# Reading a Two-Strand-and-Helix Interface: A Minibinder on a DUF4177 Domain

## The site and its tyrosine

The most distinctive residue of this site is a tyrosine on the target's first strand. It offers a broad aromatic ring with a polar tip, and in the starting model five binder residues touch it. The target is a DUF4177 domain-containing protein from Mycoplasmatota, and the binder is a minibinder of 93 residues. Structures and outcomes alike are computed, and no experiment has tested any of them.

Target sequence: MIMYKTEIIKGVKDTKLRSEKLAELINDQAKNGWDFESAIHAHKYDVIAIFKENPSYKLNQDINKGIKKVTSKFNKVVDAINSKE

Starting binder sequence: SEEELEELLKRLKKELGKASREVLKSKNPREALEGTKIILPVSGDRYLIFQVLPGGRAVVVAPGIEEKIVVELLKFFAKTIYNLGVEVDKIEN

Here is the predicted structure of the unmutated complex.
């Protein structure tokens, strides 16, 4: 299930600074698994940025969690066997 | 398709218009705005759920709906919620 979201850059009147803030937002969102889709201008100087959830980021995290869980159960069984003697 | 986008956009406009009027008539318009949720069932297992988030942000989940359609609908929803938030600010000031 893929989610989409928006983020808003508010109150940045200077056009150059607003563009820099948008680029910074896009880069930060990419690090957190959100890919930039588009942006729209809102009232006055605001920007609404649209992001799509990156399915590869989410899937890779789920696989790693599953591997850790299986490994943890295996180690517990081995430890139990060893402690019995 | 263009036809599917036009149909869904028409339905979203209708529901969001109704929700917007309810927000503006509410005793607590900011709370009503932040609680706004639109569910559009399509067919089979397909649906869209739009949710307002704090700060005028929005989220949508739309399983089985073409990405291009979802993005266009979200643009309209987000712009409408933003503008509604401006109107709510005027009422509270």
């Amino acid at each position: 299930m893929i989610m989409y979201k928006t983020e808003i850059i508010k109150g940045v009147k200077d056009t150059k600074l607003r563009s820099e803030k948008l680029a910074e937002l896009i880069n930060d969102q990419a690090k957190n698994g959100w890919d930039f889709e588009s942006a729209i201008h809102a009232h006055k100087y605001d920007v609404i940025a649209i992001f799509k959830e990156n399915p590869s980021y989410k899937l890779n995290q789920d696989i790693n969690k599953g591997i850790k869980k299986v490994t943890s159960k295996f180690n517990k069984v081995v430890d139990a066997i060893n402690s019995k003697e | 398709s263009e036809e599917e986008l036009e149909e869904l956009l028409k339905r979203l406009k209708k529901e969001l218009g109704k929700a917007s009027r309810e927000v503006l008539k509410s005793k607590n318009p900011r709370e009503a705005l932040e609680g706004t949720k639109i569910i559009l069932p399509v067919s089979g297992d397909r649906y869209l759920i739009f949710q307002v988030l704090p700060g005028g942000r929005a989220v949508v989940v739309a399983p089985g709906i073409e990405e291009k359609i979802v993005v266009e609908l979200l643009k309209f929803f987000a712009k409408t919620i933003y503008n509604l938030g401006v109107e709510v600010d005027k009422i509270e000031n």

The tyrosine is the target's Tyr4. Two parts of the binder meet the surface around it. Strand 3 of the binder runs along the target's first strand, where backbone hydrogen bonds join binder Ala58 to target Thr6 and binder Val60 to target Tyr4. Helix 3 of the binder covers Tyr4 with Glu67, Val70, Val71 and Leu74, then continues past Ile40 and Ile50 to Tyr82, which sits among the target's Ala42, His43, Asp46 and Ile48.

Charge matters as well as shape. Binder Arg57 forms a salt bridge with target Glu7, and binder Glu67 forms one with target Lys52, although Glu67 also lies close to the like-charged Glu37 of the target. Each candidate below is compared with the incumbent, the best design so far.

## Along the paired strands

The first candidate carries the replacement Val59 to Thr, in the middle of binder strand 3. It brings a predicted gain and becomes the incumbent. Valine touches target Met3 and Lys5, and threonine touches the same two. The contacts therefore do not explain the gain. One possible reason is that threonine, close to valine in size, adds a hydroxyl that is more at ease beside a charged lysine.

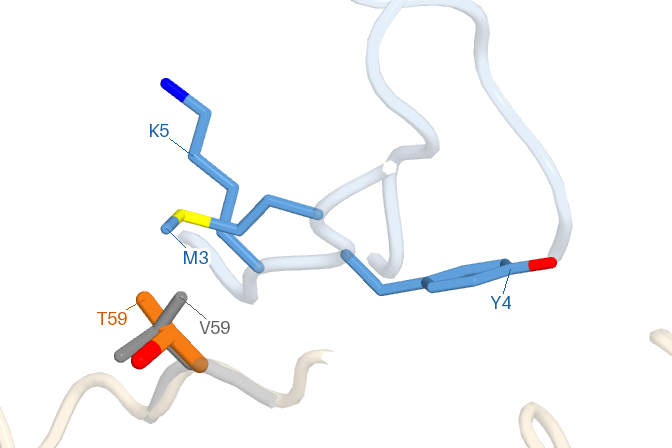
Close-up of Val59 to Thr, with the old side chain in gray, the new one in orange and the target's Met3, Tyr4 and Lys5 in blue. Here and below, any dashes link polar atoms that lie close in one sampled model; the text counts only contacts that most of the models share.

Next to it on the strand, the replacement Ala58 to Val makes no clear difference in the calculation, and the incumbent stays. The backbone hydrogen bonds between position 58 and target Thr6 remain, and the larger valine now touches Thr6 too. Elsewhere, binder Leu74 loses its contact with target Lys5. The small gain in contact and the small loss may offset each other.

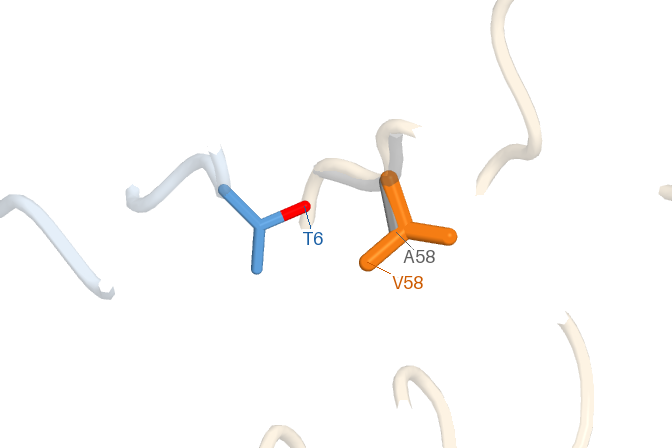
Close-up of Ala58 to Val beside the target's Thr6.

The replacement Ala78 to Glu moves to binder helix 3, where the strand and helix surfaces meet target Thr6 and Ile48. It is strongly disfavored by the calculation, and the incumbent stays. Alanine only grazes those two residues. With glutamate the model settles on no reliable arrangement, so there are no new contacts to read. A longer, charged side chain beside an isoleucine is a likely source of trouble.

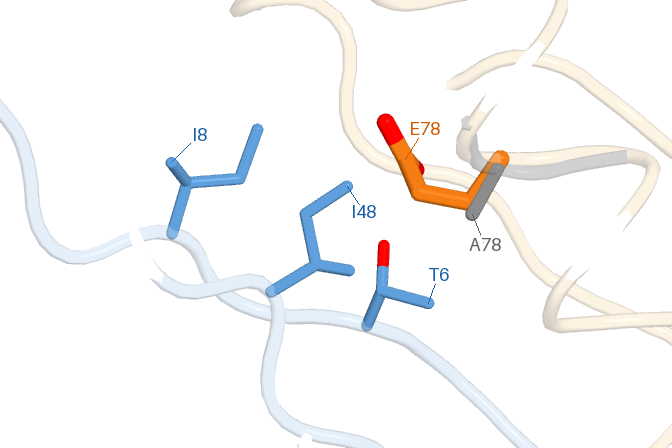
Close-up of Ala78 to Glu, with the variant laid onto the earlier design's pose near the target's Thr6, Ile8 and Ile48.

Back on the strand, Val61 to Phe causes a large predicted loss, and the incumbent is kept. Valine touches target Met1 and Met3, and phenylalanine is modelled against the same pair. The list of contacts does not account for the drop. The aromatic ring's extra bulk may simply fit poorly here.

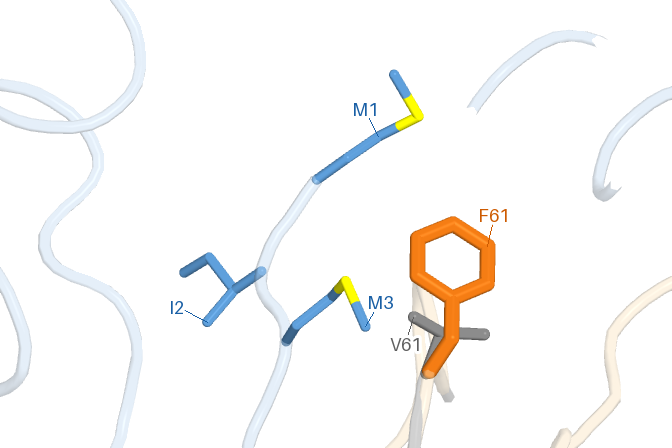
Close-up of Val61 to Phe, with the old binder laid onto the new pose near the target's Met1, Ile2 and Met3.

Position 58 returns with Ala58 to Tyr, another large predicted loss that leaves the incumbent in place. Alanine's role here is mostly its backbone, which is hydrogen-bonded to target Thr6. With tyrosine no dependable pose emerges, so the fate of those bonds is unknown. Since valine is tolerated at this position, the much greater size of tyrosine is a reasonable suspect.

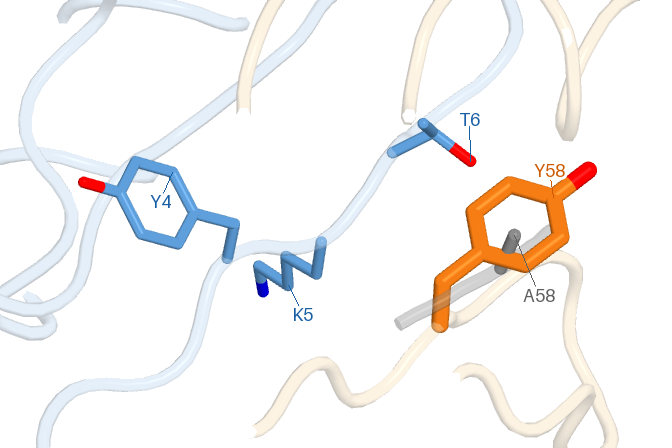
Close-up of Ala58 to Tyr, with the variant laid onto the earlier design's pose near the target's Tyr4, Lys5 and Thr6.

## The helix over Tyr4 and its outer end

Leu74 to Val shortens a side chain in the middle of binder helix 3. It is a predicted loss, and the incumbent stays. Leucine reaches target Tyr4, Lys5 and Thr6, whereas valine keeps Tyr4, gives up the other two and touches Ile50 instead. Binder Ala62 gains a backbone hydrogen bond with target Ile2, but Thr59 loses its contacts with Met3 and Lys5, and Val60 loses its contact with Tyr4. The smaller side chain probably covers too little of the strand.

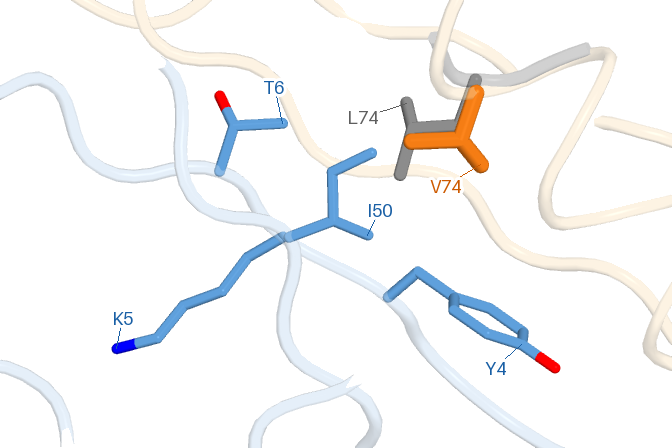
Close-up of Leu74 to Val near the target's Tyr4, Lys5, Thr6 and Ile50.

At position 78, Ala78 to Gln is heavily disfavored by the calculation, so the incumbent is unchanged. This time the pose is readable, and it looks richer than before: glutamine hydrogen-bonds to target Thr6 and rests against both Thr6 and Ile48, where alanine made only slight contact. Added contacts do not guarantee a better prediction. The extra length may cost more than the new hydrogen bond returns.

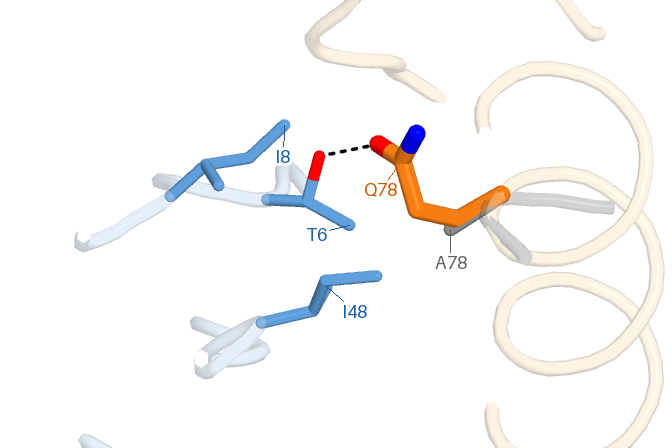
Close-up of Ala78 to Gln near the target's Thr6, Ile8 and Ile48.

A polar replacement on the strand, Ala58 to Gln, also gives a large predicted loss and does not displace the incumbent. The backbone hydrogen bonds with target Thr6 persist, and the glutamine side chain adds another to the same residue. Meanwhile Thr59 loses Met3 and Leu74 loses Lys5, while Ala78 gains contact with Ile48. A long polar side chain appears to suit this position less well than a small nonpolar one.

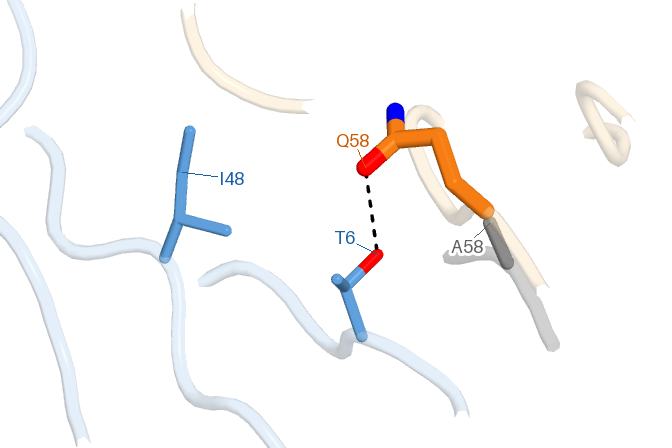
Close-up of Ala58 to Gln near the target's Thr6 and Ile48.

Tyr82 to Gln, at the outer end of binder helix 3, is a predicted loss, and the incumbent holds. Tyrosine lies against target Ala42, His43, Asp46 and Ile48 and hydrogen-bonds to Asp46. Glutamine keeps the Asp46 bond and adds one to the backbone of His43, but it no longer covers the surface as the ring does. Binder Ala78 and Val86 gain contacts with Ile48 and His43 respectively. The likely cost is the lost nonpolar surface.

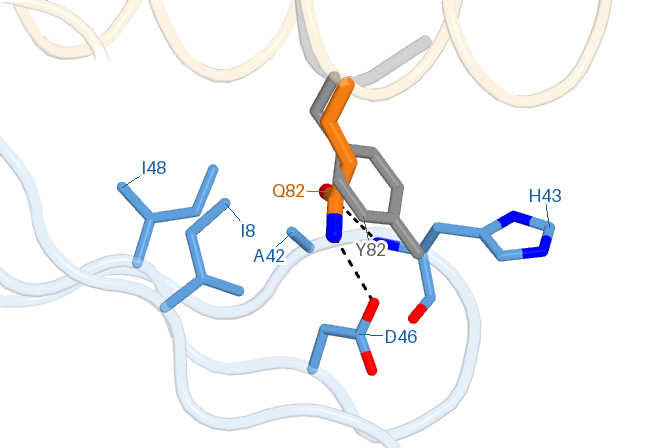
Close-up of Tyr82 to Gln near the target's Ile8, Ala42, His43, Asp46 and Ile48.

Glu67 to Lys reverses a charge near Tyr4, yet the prediction barely moves, and the incumbent remains. Glutamate pairs with target Lys52 while sitting close to Glu37. Lysine exchanges partners: it forms a salt bridge with Glu37, still touches Tyr4 and gives up Lys52. Other contacts shift too, with Ala62 bonding to the backbone of Ile2, Lys75 hydrogen-bonding to Ser38, and Leu74 trading Lys5 for Ile50. With both charges present on the target, either sign can find a partner.

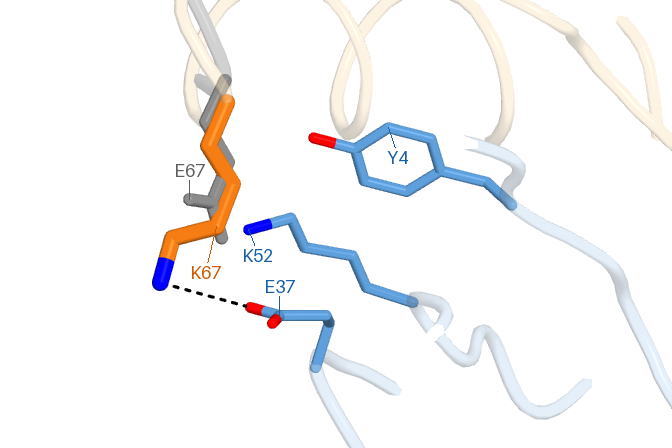
Close-up of Glu67 to Lys near the target's Tyr4, Glu37 and Lys52.

## The loop edge and the center

Gly55 to Phe places a large aromatic residue in the loop before binder strand 3. The calculation shows no clear change, and the incumbent stays. Glycine is only marginally near target Ile8 and Lys10, and phenylalanine is only marginally near Ile8. Leu74 picks up a contact with Ile50. A big side chain at the edge that finds little to touch has little reason to alter the prediction.

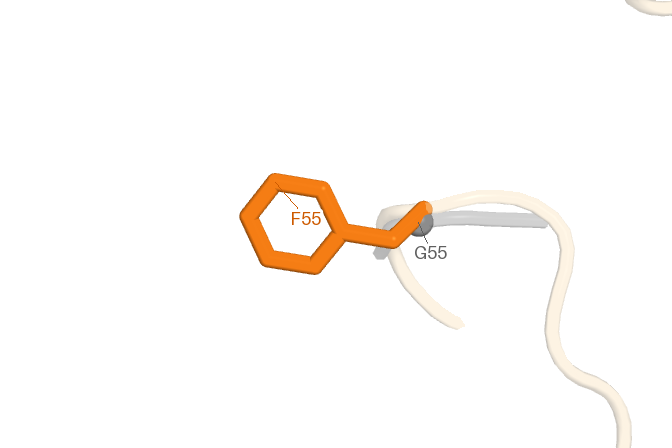
Close-up of Gly55 to Phe, where no target residue is close enough to be drawn.

Ala78 to Phe tests a large nonpolar side chain on the helix. The result is a large predicted loss, and the incumbent is retained. Alanine's light contact with target Thr6 and Ile48 gives way to a model with no trustworthy pose. Greasiness alone evidently does not rescue this position, which again points toward size as the problem.

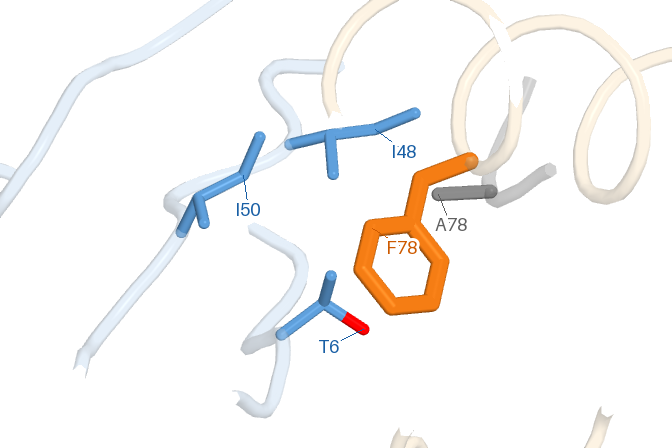
Close-up of Ala78 to Phe near the target's Thr6, Ile48 and Ile50.

Val60 to Ala trims a strand residue facing Tyr4, with essentially no predicted effect, and the incumbent carries on. The backbone hydrogen bond with target Tyr4 survives, while the side-chain contact with it disappears. Lys75 gains a hydrogen bond to Ser38. Tyr4 is still covered by several helix residues, which may be why losing one small neighbor matters little.

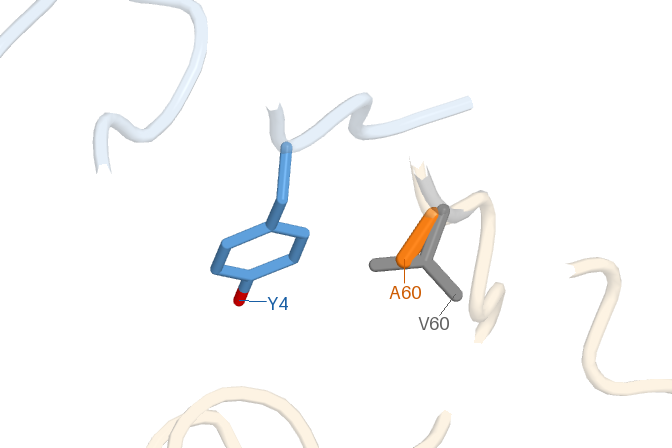
Close-up of Val60 to Ala beside the target's Tyr4, with the old binder laid onto the new pose.

Val71 to His, on the helix above the same tyrosine, is a very different case: a large predicted loss, with the incumbent unchanged. Valine rests against target Tyr4. Histidine leaves it and hydrogen-bonds to Ser38, and Glu67 loses its contacts with Tyr4 and Lys52. The new hydrogen bond does not make up for these changes, perhaps because a polar ring replaces a compact nonpolar group.

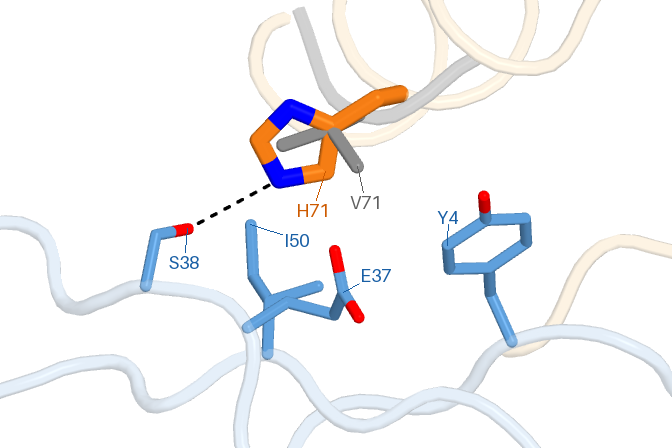
Close-up of Val71 to His near the target's Tyr4, Glu37, Ser38 and Ile50.

Ala78 to Ile offers a branched nonpolar side chain of moderate size. It is still a predicted loss, though a milder one than with glutamate, glutamine or phenylalanine, and the incumbent stays. Isoleucine makes fuller contact with target Thr6 and Ile48. In exchange, Val71 and Leu74 lose Tyr4, and Glu67 loses its contact with Lys52, while Leu74 gains Ile50. The added bulk seems to disturb the helix's hold on Tyr4.

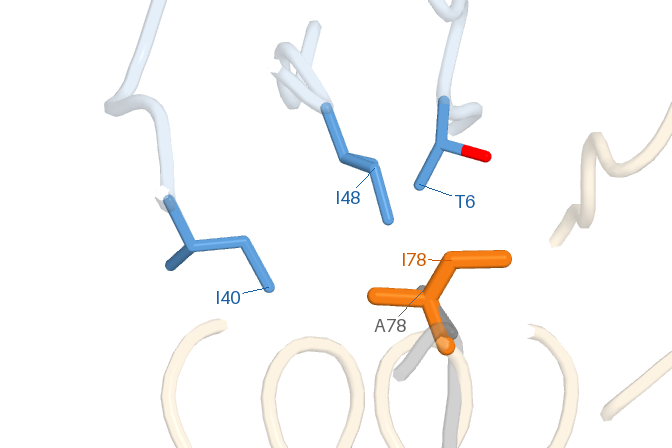
Close-up of Ala78 to Ile near the target's Thr6, Ile40 and Ile48.

Glu67 to Ala removes the charge that its lysine counterpart merely reversed. The calculation disfavors it strongly, and the incumbent remains. Glutamate contacts Tyr4 and Lys52 and bridges to the latter. Alanine yields no pose firm enough to interpret. It can neither form a salt bridge nor reach as far, and either shortfall could contribute.

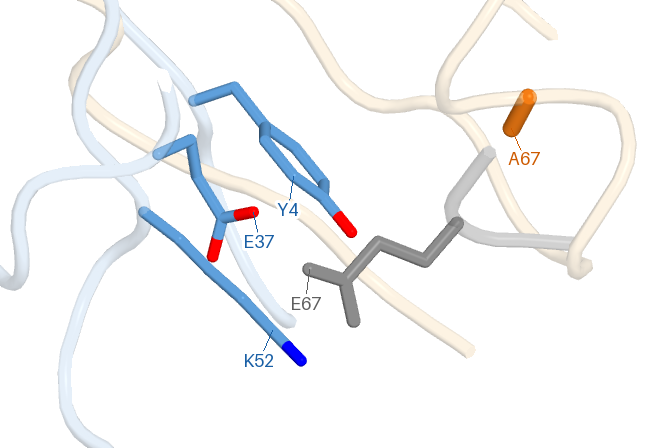
Close-up of Glu67 to Ala, with the variant laid onto the earlier design's pose near the target's Tyr4, Glu37 and Lys52.

## The tyrosine pocket and the strand's end

Tyr82 to Leu exchanges the aromatic ring for a smaller nonpolar side chain. The prediction is about level, so the incumbent is kept. Leucine touches only target Ile48, losing Ala42, His43 and Asp46 along with the hydrogen bond to Asp46. Ala78 gains contact with Ile48. Compared with the glutamine candidate, this suggests that nonpolar character counts for more here than keeping the hydrogen bond.

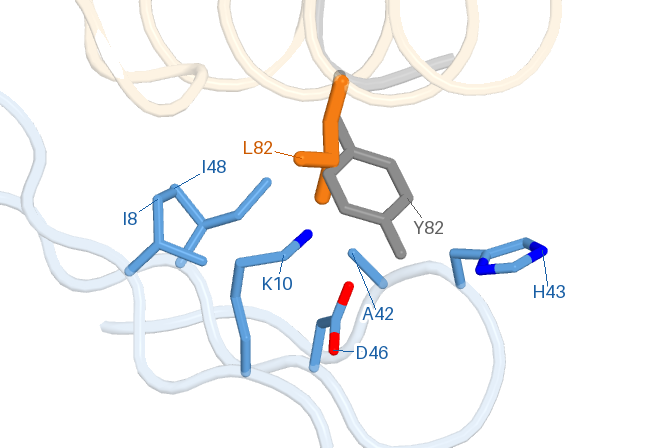
Close-up of Tyr82 to Leu near the target's Ile8, Lys10, Ala42, His43, Asp46 and Ile48.

Tyr82 to Ser goes smaller and more polar, and the outcome is a large predicted loss that leaves the incumbent standing. Serine makes only faint contact with target Ala42, Asp46 and Ile48, and the hydrogen bond to Asp46 is gone. The whole pose shifts: Thr59 loses Met3 and Glu67 loses Tyr4, although Ala78 gains Ile48. A side chain this short probably leaves the outer end of the helix poorly anchored.

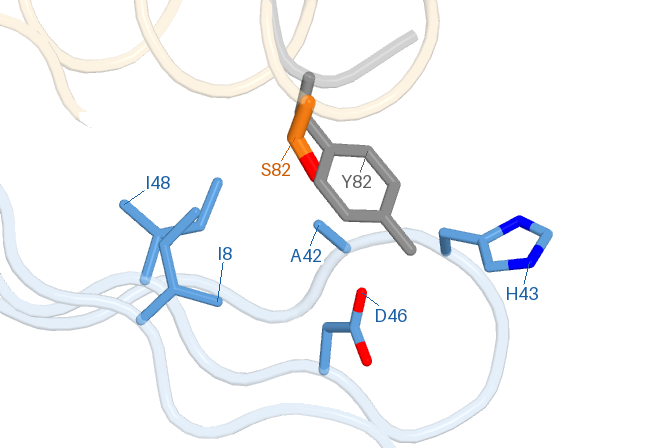
Close-up of Tyr82 to Ser near the target's Ile8, Ala42, His43, Asp46 and Ile48.

Val61 to Lys puts a long, charged side chain near the end of binder strand 3. It brings a large predicted gain and becomes the new incumbent. Lysine keeps the contact with target Met3 but gives up Met1. Elsewhere, Ala62 forms a backbone hydrogen bond with Ile2, Lys75 hydrogen-bonds to Ser38 and Leu74 reaches Ile50, while Glu67 loses its contact with Lys52. The same three additions accompany Glu67 to Lys without a clear gain, so they do not explain this one by themselves. Lysine's flexible chain can touch a methionine while its charged end stays in water, which may help.

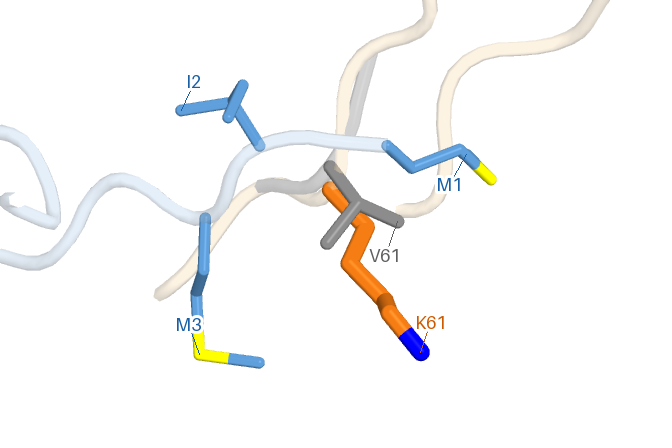
Close-up of Val61 to Lys near the target's Met1, Ile2 and Met3.

## What this target wants from a binder

The overall best design is the one carrying both Val59 to Thr and Val61 to Lys, a large predicted gain over the start.

Final binder sequence: SEEELEELLKRLKKELGKASREVLKSKNPREALEGTKIILPVSGDRYLIFQVLPGGRATVKAPGIEEKIVVELLKFFAKTIYNLGVEVDKIEN

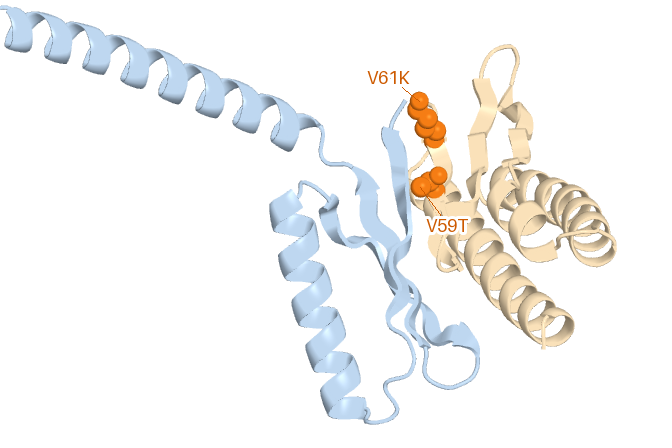
The whole final complex, with the target in pale blue, the binder in pale orange and the side chains that differ from the start as orange spheres.

The predictions favor a binder strand that pairs with the target's first strand, with backbone hydrogen bonds at Ala58, Val60 and Ala62 reaching Thr6, Tyr4 and Ile2. Position 58 wants a small nonpolar side chain: alanine and valine are level, while tyrosine and glutamine cost heavily. Threonine is favored over valine at 59, and lysine over valine at 61, where phenylalanine fares badly. Position 60 tolerates alanine, so its side chain seems less important than its backbone. The loop at 55 appears indifferent to the one large residue tried.

On the helix, Tyr4 calls for compact nonpolar cover. Val71 is preferred to histidine and Leu74 to valine, each on the evidence of a single replacement. Position 67 wants a long charged side chain, of either sign, because target Lys52 and Glu37 both lie within reach; alanine is strongly disfavored. Position 78 is best left as alanine, since all four larger replacements, polar or nonpolar, are predicted to do worse. Position 82 wants nonpolar bulk against Ile48 and its neighbors: tyrosine and leucine are level, glutamine is worse and serine worse still.

The broader lesson concerns hydrogen bonds. At 58, 71, 78 and 82, candidates that gain or keep a side-chain hydrogen bond still lose ground in the calculation. On this surface, the predictions favor fit and suitable polarity over a longer list of contacts.